Target: glutaredoxin domain-containing protein from an Opitutae bacterium (the sequence may be one domain of it): MSEEEGLPRRFAIFLRLNMVVPEMKEPILYVKQGCPWCVDALAYFEDKQIKLNVVDVRNDPRKMDELLAVSGQTLTPTLKNGDFVVADFDLQEFEQALSANPEEAEKLGF
Starting binder, a 73-residue minibinder and the first incumbent: DEERIVRRFRRRLRELRGESPDDFFEFFRNFVDEEYRRRRERGLDGEEDERRMRRIRRRLWRIFDRVYDEIFQ

The two are predicted to dock like this:
Amino acid sequence: MSEEEGLPRRFAIFLRLNMVVPEMKEPILYVKQGCPWCVDALAYFEDKQIKLNVVDVRNDPRKMDELLAVSGQTLTPTLKNGDFVVADFDLQEFEQALSANPEEAEKLGF
Amino acid sequence: DEERIVRRFRRRLRELRGESPDDFFEFFRNFVDEEYRRRRERGLDGEEDERRMRRIRRRLWRIFDRVYDEIFQ
């Protein structure tokens, strides 16, 4: 029996070579075309090498409805990771949210 | 200062009527860049000045975004 390894080692190698774990969900970043804070956010997450599912709500009423349901508002950028939601943020506000929620920051890869 | 910037932004945004979506985004970017330049030339580049400019940019974007959606849906 692997003590990954209690699964972990073989599983981890598989994950890195073949992508995201099949049942894992990437964090979602809701954006709107042209939004300067969204540009800043995308660059920030890219610099941190954090993989996102990016959802653009401009010209897509279904995605806008999704954003509203998730966060109770329609402004972008808005991040969702499970139950953790940071809405209508700039990077300073986002980093403050991470500082206030260290477990969520760890889940995101900070 | 902020109200003067906002009034000028609204006026220039109205003057873009009939232009393409790309021209609208270019206008927004250029307007904001020009305002940053003007403030730096006045020595307004400290931490408090940056916070104020971020707030102004956020306000301008919200005006822009609403007008953009009304025109282009």
């Amino acid at each position: 029996m692997s003590e990954e390894e209690g699964l972990p080692r073989r599983f981890a190698i598989f994950l890195r070579l073949n992508m995201v774990v099949p049942e894992m969900k990437e964090p979602i970043l809701y954006v709107k075309q042209g939004c300067p804070w969204c540009v800043d956010a995308l660059a920030y997450f890219e610099d941190k090498q954090i993989k996102l599912n990016v959802v653009d709500v401009r010209n897509d009423p279904r995605k806008m409805d999704e954003l509203l349901a998730v966060s109770g508002q329609t402004l972008t950028p808005t991040l969702k990771n499970g139950d953790f939601v940071v809405a209508d943020f700039d990077l300073q506000e986002f980093e403050q949210a991470l500082s206030a929620n260290p477990e969520e920051a760890e889940k995101l890869g900070f | 200062d902020e109200e003067r910037i906002v009034r000028r932004f609204r006026r220039r945004l109205r003057e873009l009527r009939g232009e393409s979506p790309d021209d609208f985004f270019e206008f927004f970017r250029n307007f904001v860049d020009e305002e940053y330049r003007r403030r730096r030339e006045r020595g307004l580049d400290g931490e408090e000045d940056e916070r104020r400019m971020r707030r102004i940019r956020r306000r301008l974007w919200r005006i822009f975004d609403r007008v953009y959606d009304e025109i282009f849906q």

All structures here are computed, not measured, and so are all outcomes: each reported effect rests on an interface score from a structure prediction model.

## Mutant 1: Arg58 and Asp65

Q: How does the starting binder respond to serine in place of Arg58 together with serine in place of Asp65, both on its helix 3?

A: The predicted effect is negative, and the incumbent stays. In the incumbent, the binder's Arg58 packs on the target's Trp37 and forms salt bridges with the target's Asp90 and Glu93. The binder's Asp65 packs on the target's Lys32 and pairs with the target's Lys32 and Arg58. Neither new serine is placed with confidence, so its contacts can't be read. Serine has no charge, so the likely cost is the lost salt bridges, though this pair doesn't show which loss matters more.

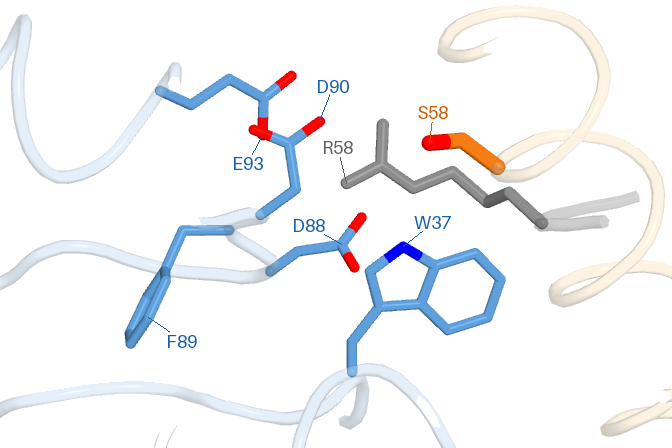
Serine in place of the binder's Arg58 (old side chain gray, new one orange), with the target's Trp37, Asp88, Phe89, Asp90 and Glu93 in blue. These views use one predicted model apiece and draw its polar contacts as dashes; the text goes by what most predictions agree on, which may be fewer bonds.

## Mutant 2: Asp65

Q: What does serine in place of Asp65 do by itself, with the binder's Arg58 left intact?

A: It scores below the incumbent in the prediction, so the starting binder remains the reference. This substitution stands alone, so the drop belongs to position 65. Asp65 offers a negative charge to two positive target residues, Lys32 and Arg58. Serine can't replace that charge, which probably explains the result, although the model gives no trustworthy position for the new side chain.

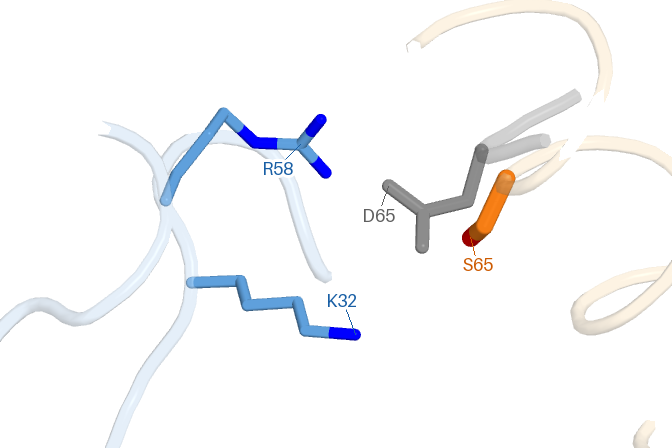
Serine in place of the binder's Asp65, with the target's Lys32 and Arg58.

## Mutant 3: Arg62 and Asp65

Q: What if position 65 turns greasy instead, with valine in place of Asp65 and phenylalanine in place of Arg62, one helix turn away?

A: This mutant comes out behind in the prediction and is dropped. The incumbent's Arg62 makes a salt bridge with the target's Asp88, while Asp65 pairs with the target's Lys32 and Arg58. Both substitutions put an uncharged side chain where a charged one had a partner, a plausible reason for the decline. Neither replacement is confidently placed, and the two effects can't be separated.

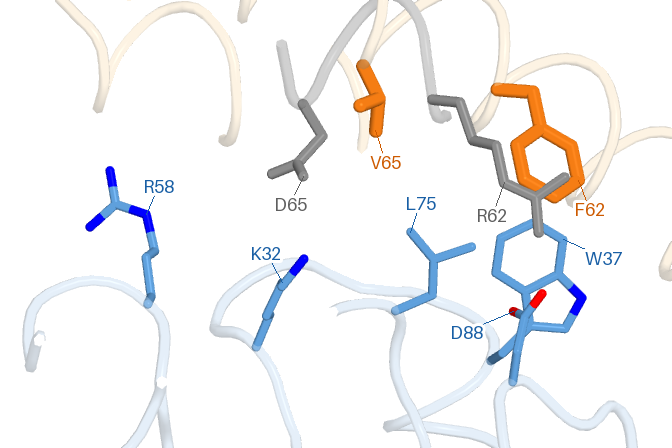
Valine in place of the binder's Asp65 and phenylalanine in place of its Arg62, with the target's Lys32, Trp37, Arg58, Leu75 and Asp88.

## Mutant 4: Arg29 and Arg57

Q: What follows from tyrosine in place of Arg29 on helix 2, combined with methionine in place of Arg57 on helix 3?

A: The predicted effect is positive, and this mutant becomes the incumbent. Arg29 had no steady contact with the target. Tyr29 packs on the target's Pro36, and its side chain hydrogen-bonds to the backbone of the target's Gly34. Arg57 packed on the target's Trp37, whereas Met57 makes only slight contact there. The new contacts at position 29 may account for the gain, but the substitutions came together and neither can claim it.

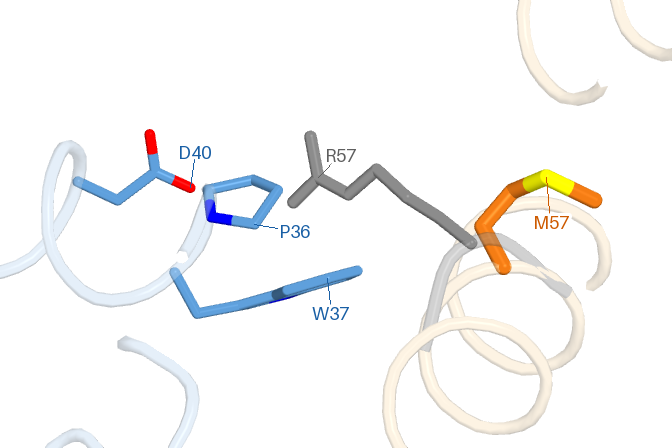
Methionine in place of the binder's Arg57, with the target's Pro36, Trp37 and Asp40.

## Mutant 5: Asp69 and Gln73

Q: Near the binder's C-terminal end, how do tyrosine in place of Asp69 and leucine in place of Gln73 fare?

A: In the prediction they score below the incumbent, which is kept. Asp69 forms salt bridges with the target's Lys32 and Arg58, and Tyr69 finds no steady partner. Gln73, in a loop, only grazes several target residues, while Leu73 packs on the target's Arg58. That new packing evidently doesn't make up the difference. The lost negative charge at 69 is the likelier cause, though the pair leaves this unproven.

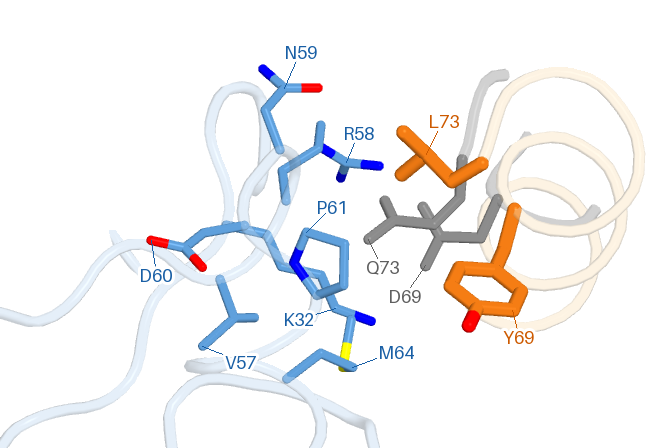
Leucine in place of the binder's Gln73 and tyrosine in place of its Asp69, with the target's Lys32, Val57, Arg58, Asn59, Asp60, Pro61 and Met64.

## Mutant 6: Arg62 and Tyr68

Q: Can helix 3 take leucine in place of Arg62 along with arginine in place of Tyr68?

A: The predicted effect is strongly negative, and the incumbent holds. Its Arg62 packs on the target's Leu75 and forms a salt bridge with the target's Asp88, and its Tyr68 packs on the target's Arg58. The model places neither new side chain with confidence. Leucine can't pair with Asp88, which may be part of the trouble, but the shares of the two substitutions stay unknown.

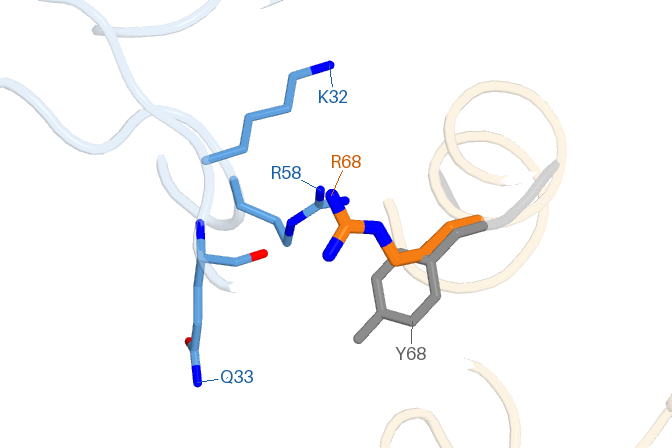
Arginine in place of the binder's Tyr68, laid onto the earlier design's pose, with the target's Lys32, Gln33 and Arg58.

## Mutant 7: Arg62 and Tyr68

Q: The same two positions get different residues: histidine in place of Arg62 and lysine in place of Tyr68. What now?

A: The mutant scores level with the incumbent in the prediction, so nothing is carried forward. His62 still packs on the target's Leu75 and hydrogen-bonds to the target's Asp88, which perhaps softens the loss of the arginine. Lys68 sits near the target's Arg58, which has the same charge. Elsewhere, the binder's Arg51 and Arg55 gain contacts with the target's Gln92 and Glu93, while Phe25, Tyr29 and Asp65 each lose one.

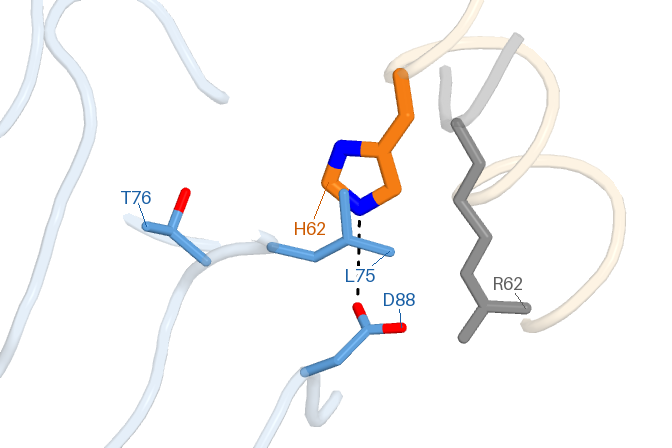
Histidine in place of the binder's Arg62, with the target's Leu75, Thr76 and Asp88.

## Mutant 8: Phe25 and Tyr29

Q: On helix 2, what becomes of the interface with alanine in place of Phe25 and leucine in place of Tyr29?

A: It comes out behind in the prediction, and the incumbent stays. Phe25 packs on the target's Gly34. Tyr29 packs on the target's Pro36 and hydrogen-bonds to Gly34's backbone. Neither Ala25 nor Leu29 keeps a steady contact with the target. Alanine is small and leucine can't hydrogen-bond through its side chain, so both probably give something up, in proportions this mutant can't reveal.

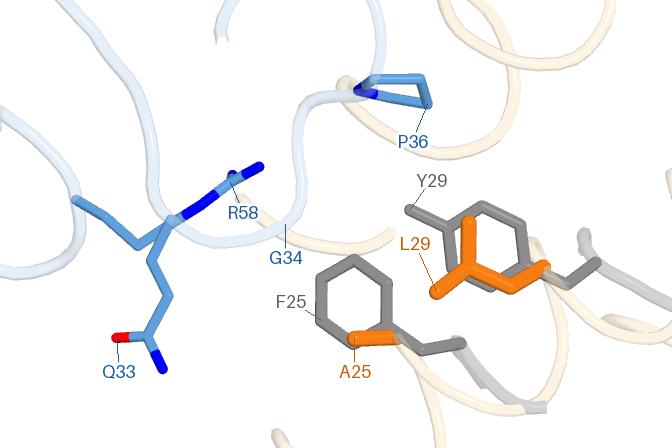
Leucine in place of the binder's Tyr29 and alanine in place of its Phe25, with the target's Gln33, Gly34, Pro36 and Arg58.

## Mutant 9: Arg58 and Asp69

Q: What is the effect of isoleucine in place of Arg58 plus alanine in place of Asp69?

A: The mutant scores far below the incumbent in the prediction and is set aside. In the incumbent, the binder's Arg58 forms salt bridges with the target's Asp88, Asp90 and Glu93, hydrogen-bonds to Asp88's backbone and packs on Trp37. Asp69 pairs with the target's Lys32 and Arg58. Both replacements are uncharged, and neither has a reliable pose. Losing charge on both sides of the interface is the probable reason, with the split between them unresolved.

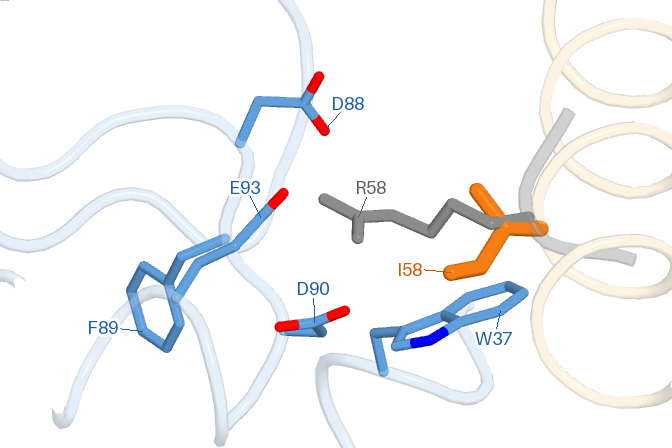
Isoleucine in place of the binder's Arg58, with the target's Trp37, Asp88, Phe89, Asp90 and Glu93.

## Mutant 10: Phe25 and Phe64

Q: How does the binder do with isoleucine in place of Phe25 on helix 2 and tyrosine in place of Phe64 on helix 3?

A: It comes out ahead in the prediction and is the new incumbent. Ile25 packs on the target's Gly34, just as Phe25 did. Phe64 had no steady target contact, and Tyr64 makes only a faint one with the target's Arg58. Such small changes don't explain the gain, and the pair doesn't show which substitution brings it.

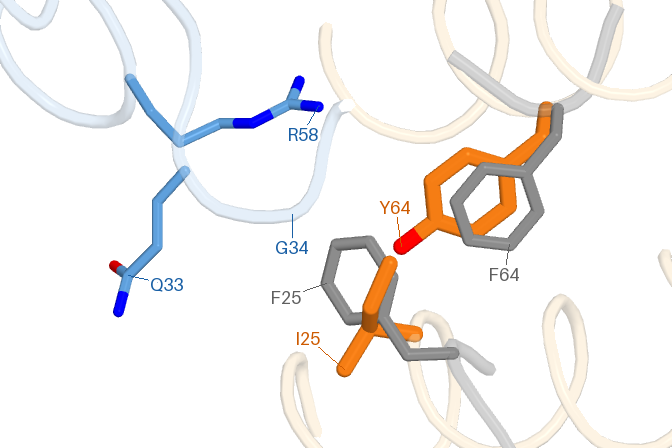
Isoleucine in place of the binder's Phe25 and tyrosine in place of its Phe64, with the target's Gln33, Gly34 and Arg58.

## Mutant 11: Trp61

Q: Trp61 lies in the middle of the helix 3 contact surface. What does histidine in its place do?

A: The predicted effect is strongly positive, and the mutant becomes the incumbent. Trp61 packs on the target's Gly34, Cys35, Pro36 and Trp37. His61 keeps only Trp37, but hydrogen-bonds to the target's Asp88 and to Thr76's backbone. The whole pose shifts too: the binder's Phe28 now packs on Pro36 and Trp37, and Tyr29 bonds to Pro36's backbone instead of Gly34's. A smaller, polar ring may suit this spot better, though the shift makes the cause hard to pin down.

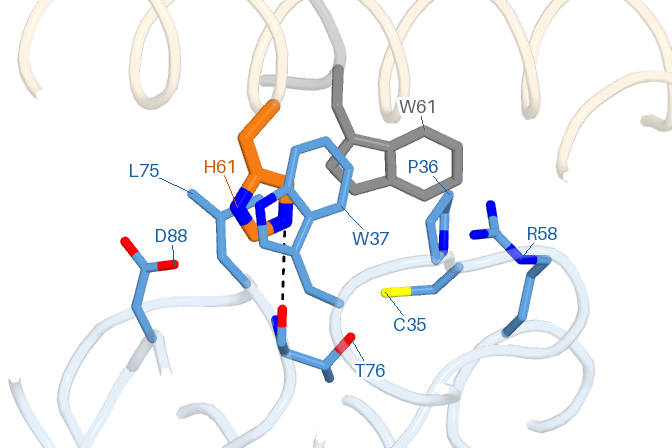
Histidine in place of the binder's Trp61, with the target's Cys35, Pro36, Trp37, Arg58, Leu75, Thr76 and Asp88.

## Mutant 12: Arg51

Q: Does it matter if glutamate takes the place of Arg51, reversing the charge near the start of helix 3?

A: Hardly: the mutant scores about level with the incumbent in the prediction, and the incumbent is retained. Neither Arg51 nor Glu51 has a steady contact with the target, which fits the absence of a clear effect.

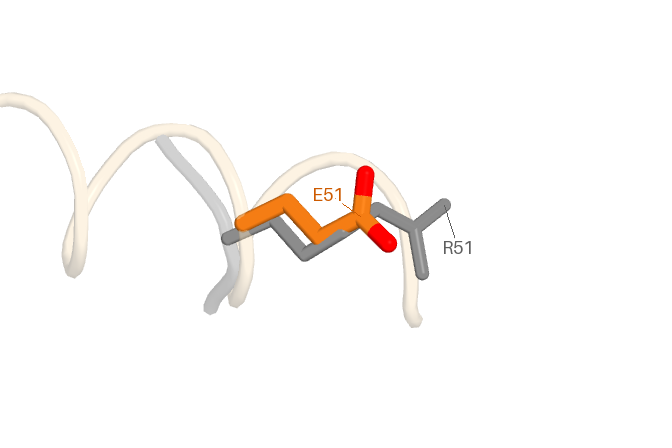
Glutamate in place of the binder's Arg51, with no target residue close enough to be drawn.

## Mutant 13: Tyr29

Q: Phenylalanine in place of Tyr29 removes a single hydroxyl group. What does that do?

A: The mutant scores below the incumbent in the prediction, so Tyr29 remains. Tyr29 packs on the target's Pro36 and Asp40, and hydrogen-bonds to Asp40 and to Pro36's backbone. Phe29 keeps the packing but loses both bonds, the likely reason for the drop. Contacts also move elsewhere: the binder's Arg54 loses its bond to the target's Gln92, and His61 its bond to Thr76's backbone.

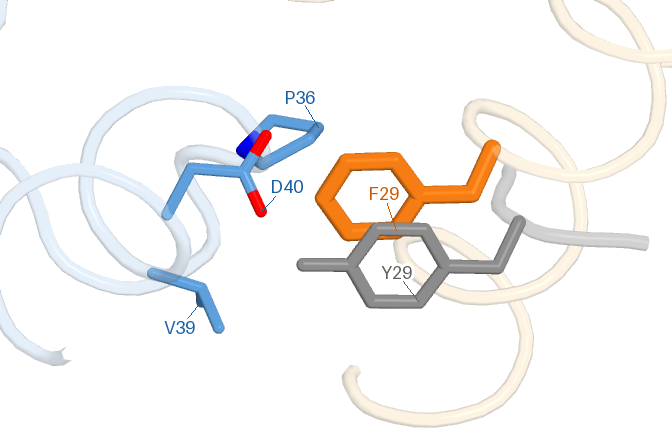
Phenylalanine in place of the binder's Tyr29, with the target's Pro36, Val39 and Asp40.

## Mutant 14: Phe28

Q: Next to it on helix 2, how well does isoleucine stand in for Phe28?

A: The predicted effect is strongly negative, and the incumbent is unchanged. Ile28 packs on the same target residues as Phe28, Pro36 and Trp37, so the listed contacts don't explain the fall. Losing a flat aromatic ring beside Trp37 may be what hurts, but that is only a guess.

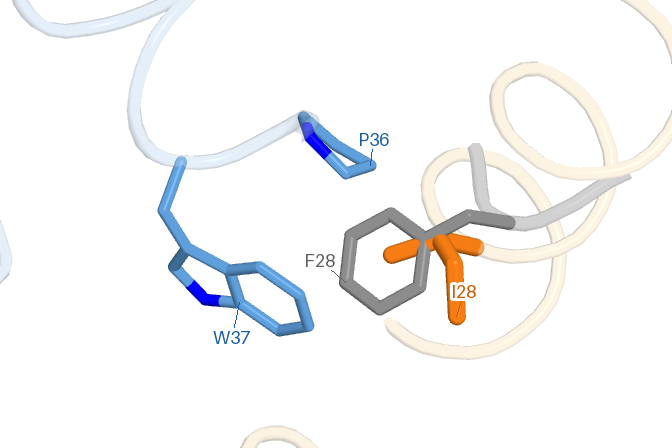
Isoleucine in place of the binder's Phe28, with the target's Pro36 and Trp37.

## Mutant 15: Arg54

Q: What comes of leucine in place of Arg54 on helix 3?

A: It comes out far behind in the prediction, and Arg54 is kept. That arginine forms salt bridges with the target's Asp90 and Glu93 and hydrogen-bonds to Gln92. Leucine can do neither, which probably accounts for the large drop, though its own position is not confidently modelled.

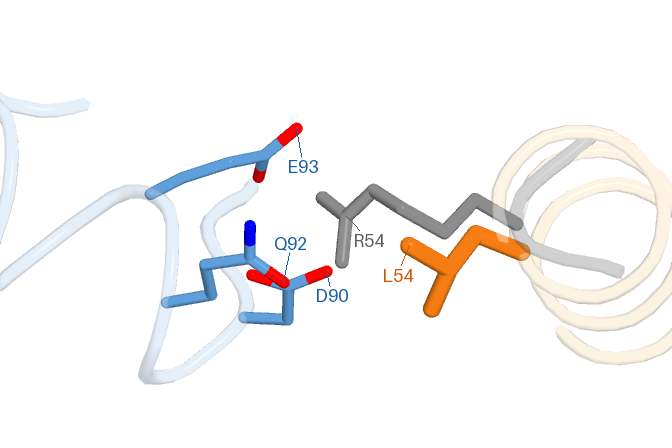
Leucine in place of the binder's Arg54, laid onto the earlier design's pose, with the target's Asp90, Gln92 and Glu93.

## Mutant 16: Tyr29 and Arg54

Q: What if position 54 keeps its positive charge, with lysine in place of Arg54, while leucine takes the place of Tyr29?

A: The mutant scores below the incumbent in the prediction and isn't adopted. Lys54 packs on the target's Glu93, but the salt bridges and the bond to Gln92 are gone. Leu29 still packs on Pro36 but loses its contacts with Asp40 and its bond to Pro36's backbone. Fewer polar contacts at both positions may explain the result, with the shares unresolved.

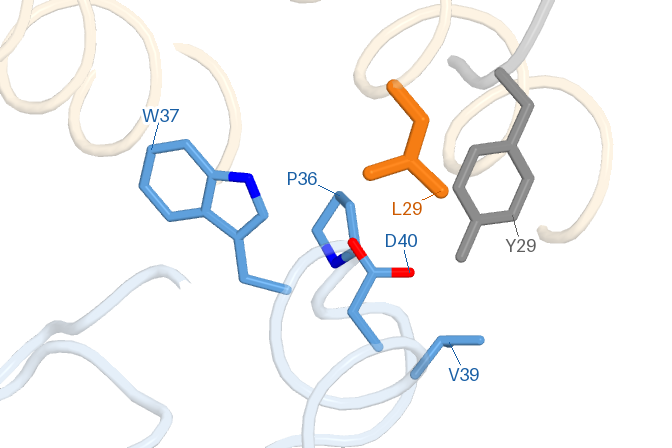
Leucine in place of the binder's Tyr29, with the target's Pro36, Trp37, Val39 and Asp40.

## The final binder

The last incumbent is the best design overall, and its predicted score is far above the starting binder's. It carries Ile25, Tyr29, Met57, His61 and Tyr64.

Final binder: DEERIVRRFRRRLRELRGESPDDFIEFFYNFVDEEYRRRRERGLDGEEDERRMRRIMRRLHRIYDRVYDEIFQ

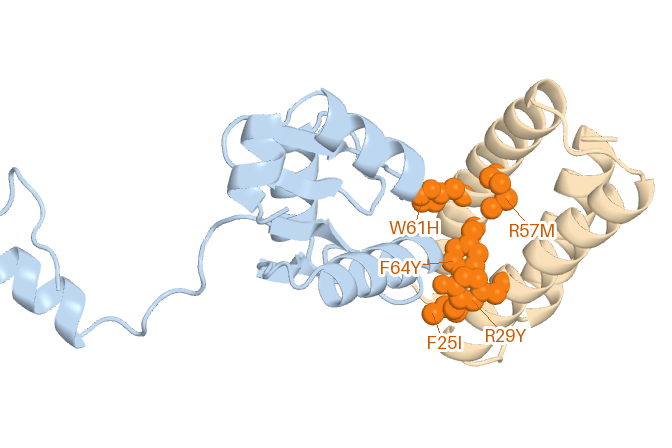
The whole final complex, with the target in pale blue, the binder in pale orange, and the side chains that differ from the start as orange spheres.

## What this target wants from a binder

The predictions favor a binder that matches charge on two sides and sets aromatic side chains between them.

Toward the target's acidic residues, Asp88, Asp90 and Glu93, they favor arginine. Position 54 has the clearest evidence, since leucine alone costs a great deal there. Arg58 and Arg62 look important too, but they were only ever replaced alongside another residue. Histidine at 62 held level, in company with Lys68.

Toward the target's basic Lys32 and Arg58, they favor a negative charge. Asp65 is supported by a single substitution. Asp69 probably helps as well, but both of its replacements came in pairs.

Around the target's Pro36 and Trp37, they favor phenylalanine at 28 and tyrosine at 29, where the hydroxyl appears to matter as well as the ring. Histidine at 61 is clearly preferred to tryptophan. Ile25, Met57 and Tyr64 arrived in successful pairs, so their separate worth is unknown. Position 51 seems free to vary.

What to avoid, on these predictions, is an uncharged side chain where a charged one has an opposite partner, and the assumption that greasy contact alone will do: Phe29 and Ile28 both kept their packing on Pro36 and still scored lower.